The nanobody covers a surface of streptomycin 3''-adenylyltransferase made up of a glycine-rich loop, neighboring helices and further loops, with many acidic side chains among them. All structures are computed, and each statement about binding rests on a predicted interface rather than a measurement.

Target sequence: MNQLRETVGWADRVLGGNLIGAYLHGSSVLGGLKPASDVDVLLVSRRSMDEQERRALLEGLLSISGSGDTARPVELTVVVQSEVRPWRYSPTCDFLYGEWLRADYEAGTVPRAEPMPDLALLISMTLTGDAPLTGPRPAQVLDPVPHADLVRASVAGIPELLDDLEGDTRNVLLTLARIWATLATGRIMPKDAAADWAVGQLPPEHRAVLEHARQLYLTCSYAEESWSEALGTRVRPHVDGVLAEIERLSSGAG

Starting nanobody: QVKLQESGGGLVQPGESLTLSCAVSVRLSSIYMLGWYRQAPGKQREMVASITNAGSTKYLDSVKGRFTVSRDNTKNTVKLQMNSLKPEDTAIYYCNALQMFRYGGEDYWGQGTQVTVSS

Residues are numbered sequentially along each chain, not by an antibody scheme. Each trial is compared with the baseline, the best design up to that point.

## Trial 1: Arg102Trp/Tyr103Ala/Glu106Arg

These CDR3 replacements give a far poorer predicted binder and are discarded. In the baseline, Arg102 lies against target Trp100 and pairs with Asp118, while Tyr103 hydrogen-bonds to target Asp118 and the binder's Glu106 pairs with target Arg170. The variant cannot be placed reliably. Losing these polar links may explain why, but no single replacement can be blamed.

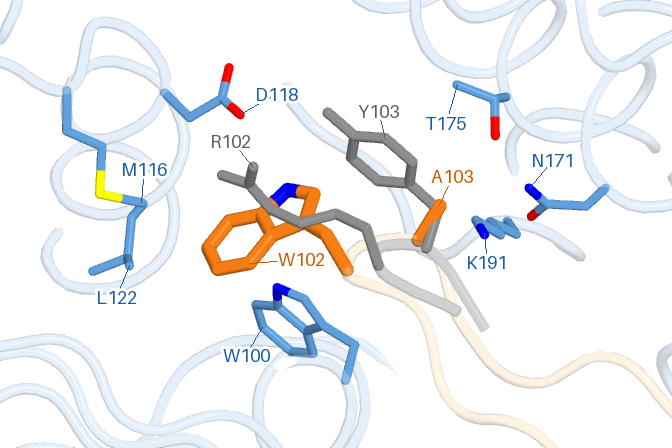
Arg102Trp and Tyr103Ala near target Trp100, Asp118 and Lys191, with old side chains gray, new ones orange and target residues blue. These views use one predicted model apiece and draw its polar contacts as dashes; the discussion ignores those that don't recur across predictions.

## Trial 2: Ser56Lys

Ser56Lys, in CDR2, is predicted to weaken binding, so the baseline stays. Serine rests against target Ser67 and hydrogen-bonds to the backbone of Gly68. Lysine yields no dependable arrangement, perhaps because it is too long for such a close approach to the loop.

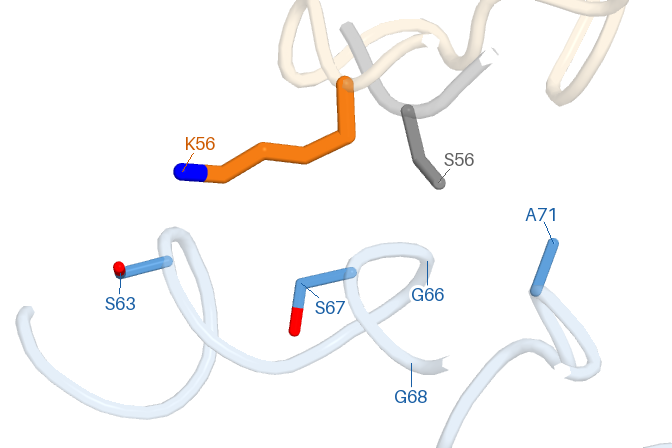
Ser56Lys beside target Gly66, Ser67 and Gly68.

## Trial 3: Tyr32Phe

The CDR1 replacement Tyr32Phe is predicted to stabilize the complex and enters the baseline. Tyrosine hydrogen-bonds to the backbone of target Gly66, Ala71 and Arg72. Phenylalanine gives up those bonds, keeps the packing against Gly66, Pro73 and Glu99, and adds packing against Arg72. The binder's Arg102 also gains a salt bridge with target Glu160. The ring may matter more than its hydroxyl, which is costly to strip of water.

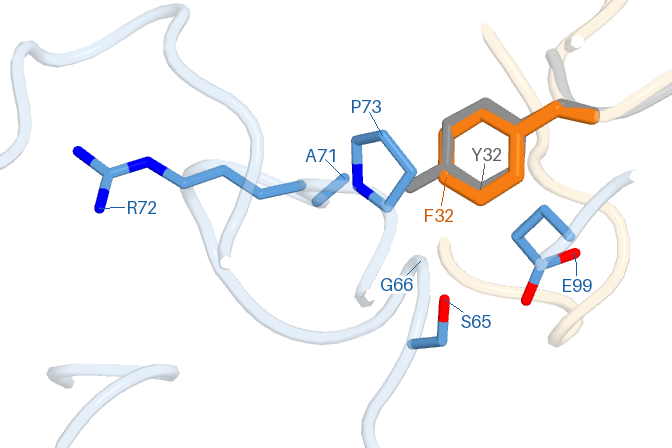
Tyr32Phe among target Gly66, Arg72, Pro73 and Glu99.

## Trial 4: Phe101Pro

Phe101Pro, in CDR3, is expected to reduce affinity sharply and is dropped. Phenylalanine lies against target Gly167 and Asp168, whereas the proline variant finds no convincing position. Proline offers less surface and restricts the backbone, which could distort the loop carrying the binder's Arg102 and Tyr103.

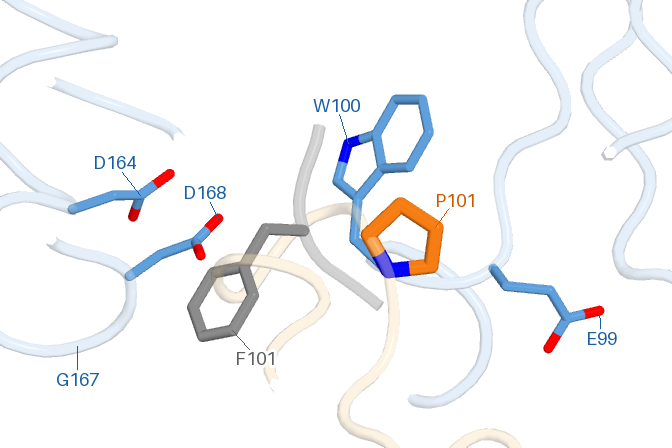
Phe101Pro, overlaid on the baseline pose, near target Trp100, Gly167 and Asp168.

## Trial 5: Phe101His/Arg102Ile/Tyr103Gln

Replacing these consecutive CDR3 residues is predicted to destabilize the complex severely, and the baseline is retained. Arg102 normally pairs with target Asp118 and Glu160, and Tyr103 contacts Asp118, Leu161 and Thr175. The variant's placement is uncertain. It loses a positive charge and both large rings together, so their contributions cannot be separated.

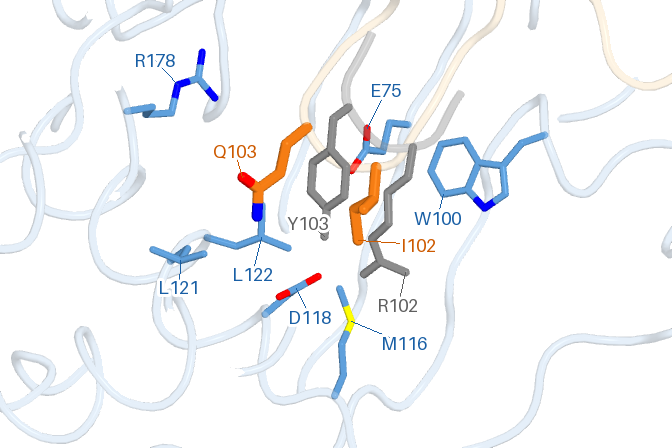
Arg102Ile and Tyr103Gln near target Glu75, Trp100 and Asp118.

## Trial 6: Glu106Arg

Alone, this CDR3 replacement leaves predicted binding about the same and is not kept. Glutamate pairs with target Arg170 but sits near the like charges of Asp168 and Glu225. Arginine forms salt bridges with both acids and hydrogen-bonds to the Gly167 backbone. Losses elsewhere may offset this: the binder's Phe101, Arg102 and Tyr103 let go of target Asp168, Glu160 and Leu161, respectively. The result suggests that the setback in trial 1 arose mainly at positions 102 and 103.

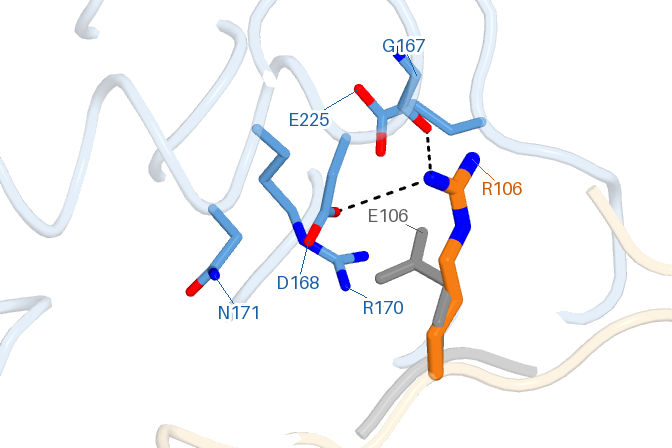
Glu106Arg among target Asp168, Arg170 and Glu225.

## Trial 7: Phe32Gly

Phe32Gly makes a much poorer predicted binder and is rejected. It removes the CDR1 ring that meets target Gly66, Arg72, Pro73 and Glu99, and no reliable complex emerges. Glycine probably leaves a gap and loosens the loop.

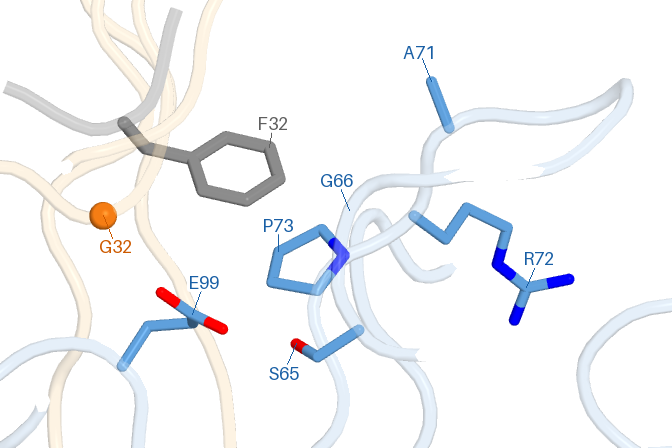
Phe32Gly facing target Gly66, Arg72, Pro73 and Glu99.

## Trial 8: Ala54Asp

The CDR2 replacement Ala54Asp is predicted to weaken binding greatly, leaving the baseline unchanged. Alanine sits against target Gly66, while the aspartate variant has no well-defined placement. A carboxylate pressed toward the target backbone would plausibly shed water without finding a partner.

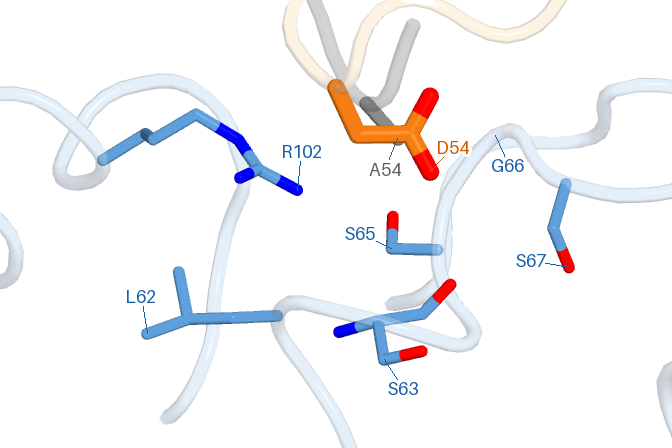
Ala54Asp beside target Ser63, Gly66 and Ser67.

## Trial 9: Phe32Lys

Phe32Lys, in CDR1, is expected to reduce affinity and is set aside. The nanobody docks differently, and lysine makes no lasting contact with the target. Although target Glu99 borders the original site, a flexible, charged chain apparently cannot substitute for a ring against Gly66 and Pro73.

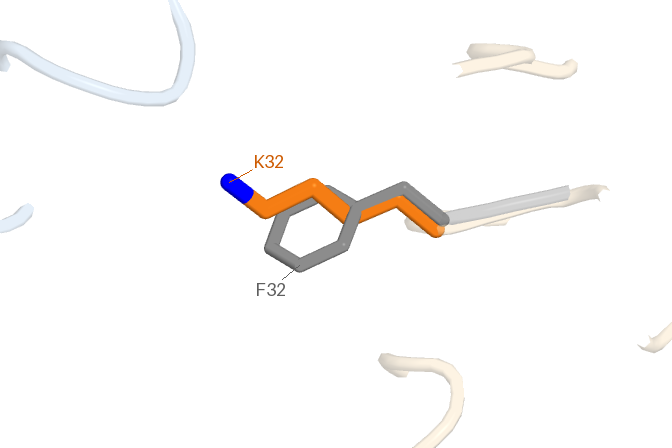
Phe32Lys with the earlier binder overlaid on the new pose, where no target residue is near enough to draw.

## Trial 10: Ala54Pro/Gly105Asp

This pair, in CDR2 and CDR3, is predicted to strengthen binding, and both replacements are carried forward. Proline keeps alanine's contact with target Gly66 and may stiffen CDR2. Aspartate retains glycine's backbone hydrogen bond to target Asn171 and adds a backbone bond and a salt bridge to Arg170. Elsewhere, the binder's Lys58 reaches target Thr70 and its Asp107 meets Ser221, while Asn53 loses its bond to target Glu99. The salt bridge is a plausible contributor, but neither replacement is tested alone.

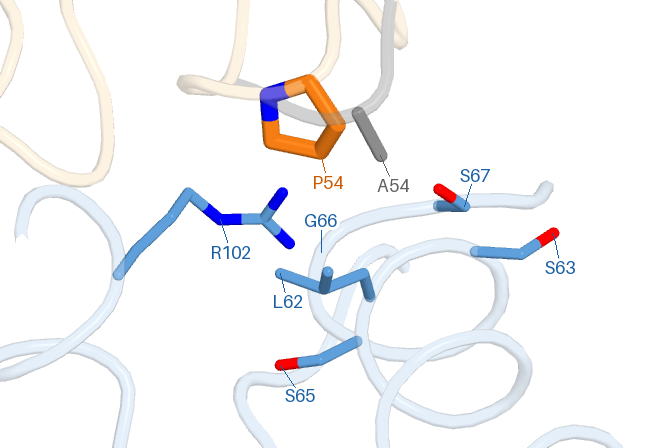
Ala54Pro beside target Ser65, Gly66 and Ser67.

## Trial 11: Arg102Ile

On its own, Arg102Ile is predicted to destabilize the complex markedly and is discarded. In this baseline, the CDR3 arginine lies against target Trp100 and pairs with Glu75 and Asp118. With isoleucine, the binding mode is unresolved. A short, branched hydrocarbon cannot neutralize those acids, which suggests that the site needs both reach and positive charge.

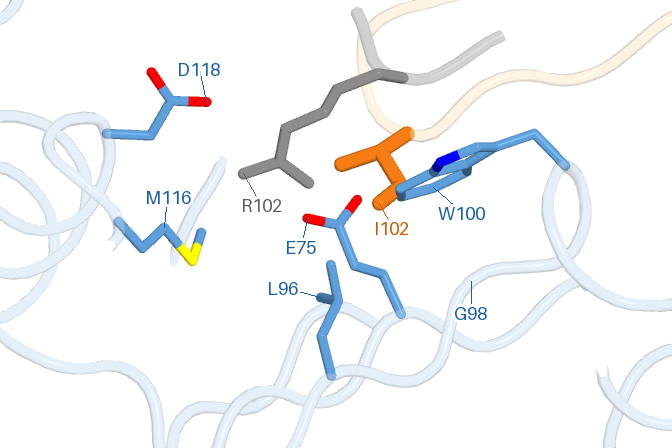
Arg102Ile, overlaid on the baseline pose, near target Glu75, Trp100 and Asp118.

## Trial 12: Asp107Glu

Asp107Glu, in CDR3, has little effect on expected affinity, so aspartate stays. Aspartate rests on target Ser221, whereas the longer glutamate only grazes Arg170, Cys220 and Ser221. The binder's Phe101 and Tyr108 also lose contact with target Gly167. These contacts appear to contribute little.

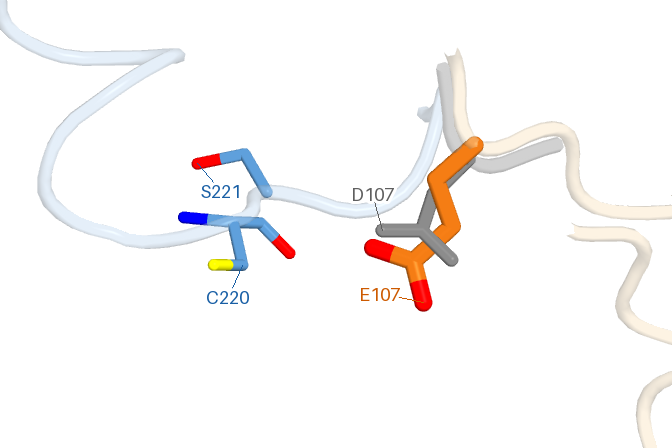
Asp107Glu near target Cys220 and Ser221.

## Trial 13: Met100Asn/Phe101Arg/Arg102Tyr

This CDR3 variant is a substantially poorer predicted binder and is not adopted. It removes Met100 from target Pro73 and Glu99, Phe101 from target Gly167 and Asp168, and Arg102 from its acidic partners. No trustworthy pose results. Losing Arg102 could suffice, as in trial 11, and an arginine one position earlier does not rescue the design.

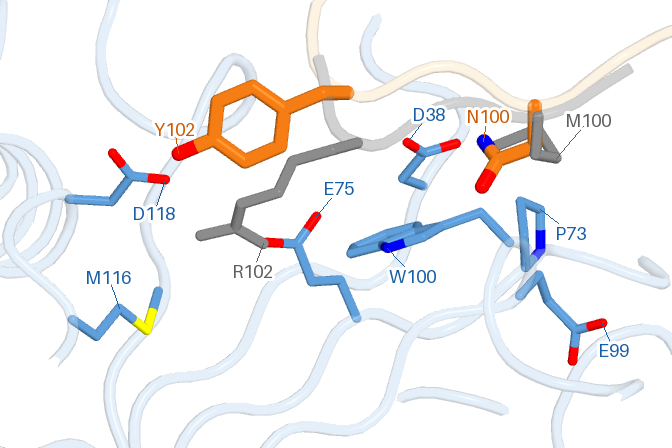
Met100Asn and Arg102Tyr, overlaid on the baseline pose, near target Pro73, Glu99, Trp100 and Asp118.

## Trial 14: Asn53Ser/Phe101Leu

Predicted binding is essentially unchanged by these CDR2 and CDR3 replacements, and neither is kept. Serine touches the target's Arg102, as asparagine does. Leucine leaves phenylalanine's site on target Gly167 and Asp168 and only brushes Trp100 and Asn171. The nanobody shifts, gaining contacts with target Lys34 and Cys220 while losing others at Thr70, Leu161 and Arg170. A ring at position 101 thus seems dispensable, at least in this pairing.

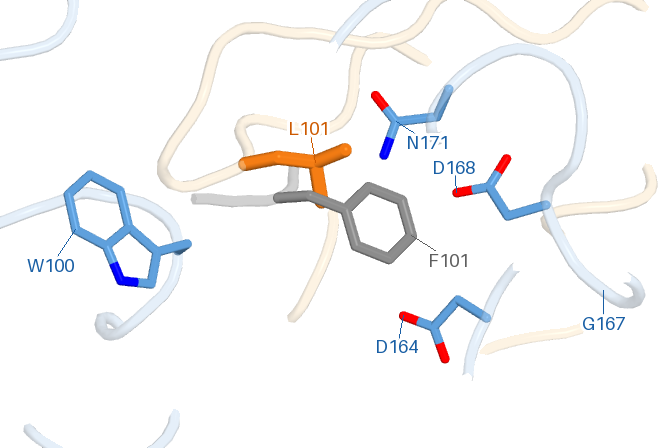
Phe101Leu near target Trp100, Asp168 and Asn171.

## Trial 15: Pro54Asn/Tyr103Ser

Pro54Asn/Tyr103Ser is predicted to weaken binding, and the baseline stands. In CDR2, asparagine trades packing on target Gly66 for a hydrogen bond to the Ser63 backbone. In CDR3, serine keeps the backbone bond to target Lys191 and bonds to Asp168, but lacks tyrosine's contacts with Asp118, Leu161 and Thr175. The new hydrogen bonds may not repay the lost packing, though either replacement could be responsible.

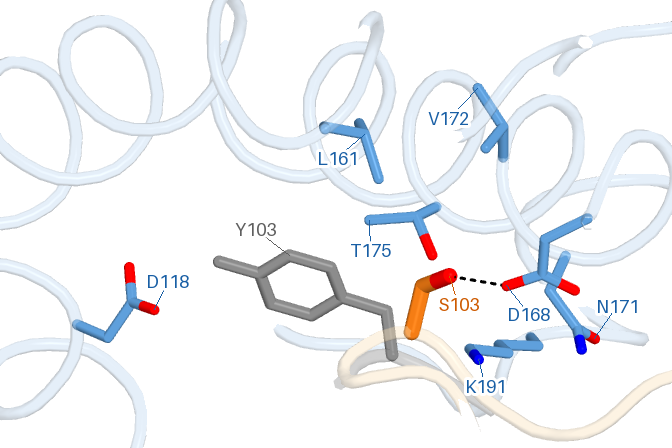
Tyr103Ser among target Asp118, Leu161, Asp168 and Lys191.

## Trial 16: Arg27Gly/Ser29Tyr/Glu106Ser

Together, these replacements are expected to enhance affinity, and all are kept. In CDR1, position 27 makes no stable target contact before or after. Ser29 scarcely reaches target Ala103, whereas tyrosine lies against the target's Ala103 and Glu106. In CDR3, Ser106 removes a like charge near target Asp168 and hydrogen-bonds to that residue and to the Gly167 backbone. Added packing and relieved repulsion could both help, but their shares are unknown.

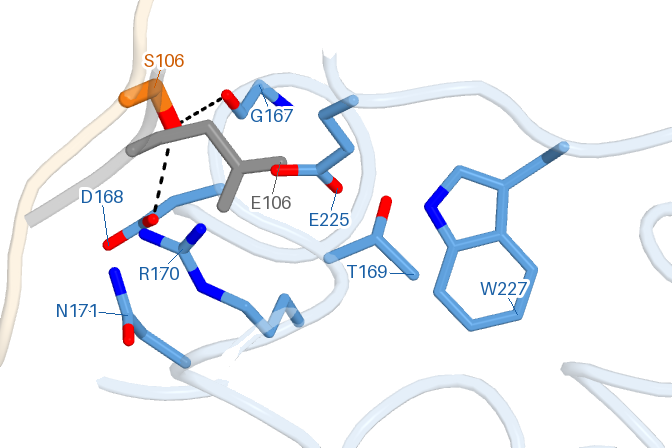
Glu106Ser beside target Gly167, Asp168 and Arg170.

## Final design and target preferences

The best design, from trial 16, carries Arg27Gly/Ser29Tyr/Tyr32Phe/Ala54Pro/Gly105Asp/Glu106Ser. It is a far better predicted binder than the starting nanobody, although confidence in its modelled interface is only moderate.

Final sequence: QVKLQESGGGLVQPGESLTLSCAVSVGLYSIFMLGWYRQAPGKQREMVASITNPGSTKYLDSVKGRFTVSRDNTKNTVKLQMNSLKPEDTAIYYCNALQMFRYGDSDYWGQGTQVTVSS

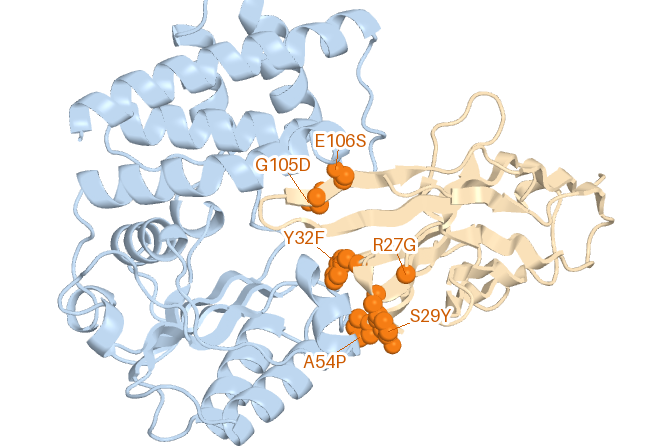
The final complex, with the target pale blue, the binder pale orange and side chains that differ from the start as orange spheres.

Against the target's glycine-rich loop and Pro73, the predictions favor an aromatic ring at binder position 32, preferably phenylalanine, and compact, uncharged residues such as Pro54 and Ser56. In CDR3, they favor Arg102 against target Trp100 and the acids around Asp118. They also support keeping Tyr103 against target Asp118 and Leu161, although it is never replaced alone.

Also favored, on evidence from combined replacements only, are Asp105 opposite target Arg170, a small polar residue at position 106 beside target Asp168, and Tyr29 on the helix bearing target Ala103. The predictions argue against glycine or lysine at binder position 32, aspartate at 54, lysine at 56, proline at 101 and any loss of Arg102.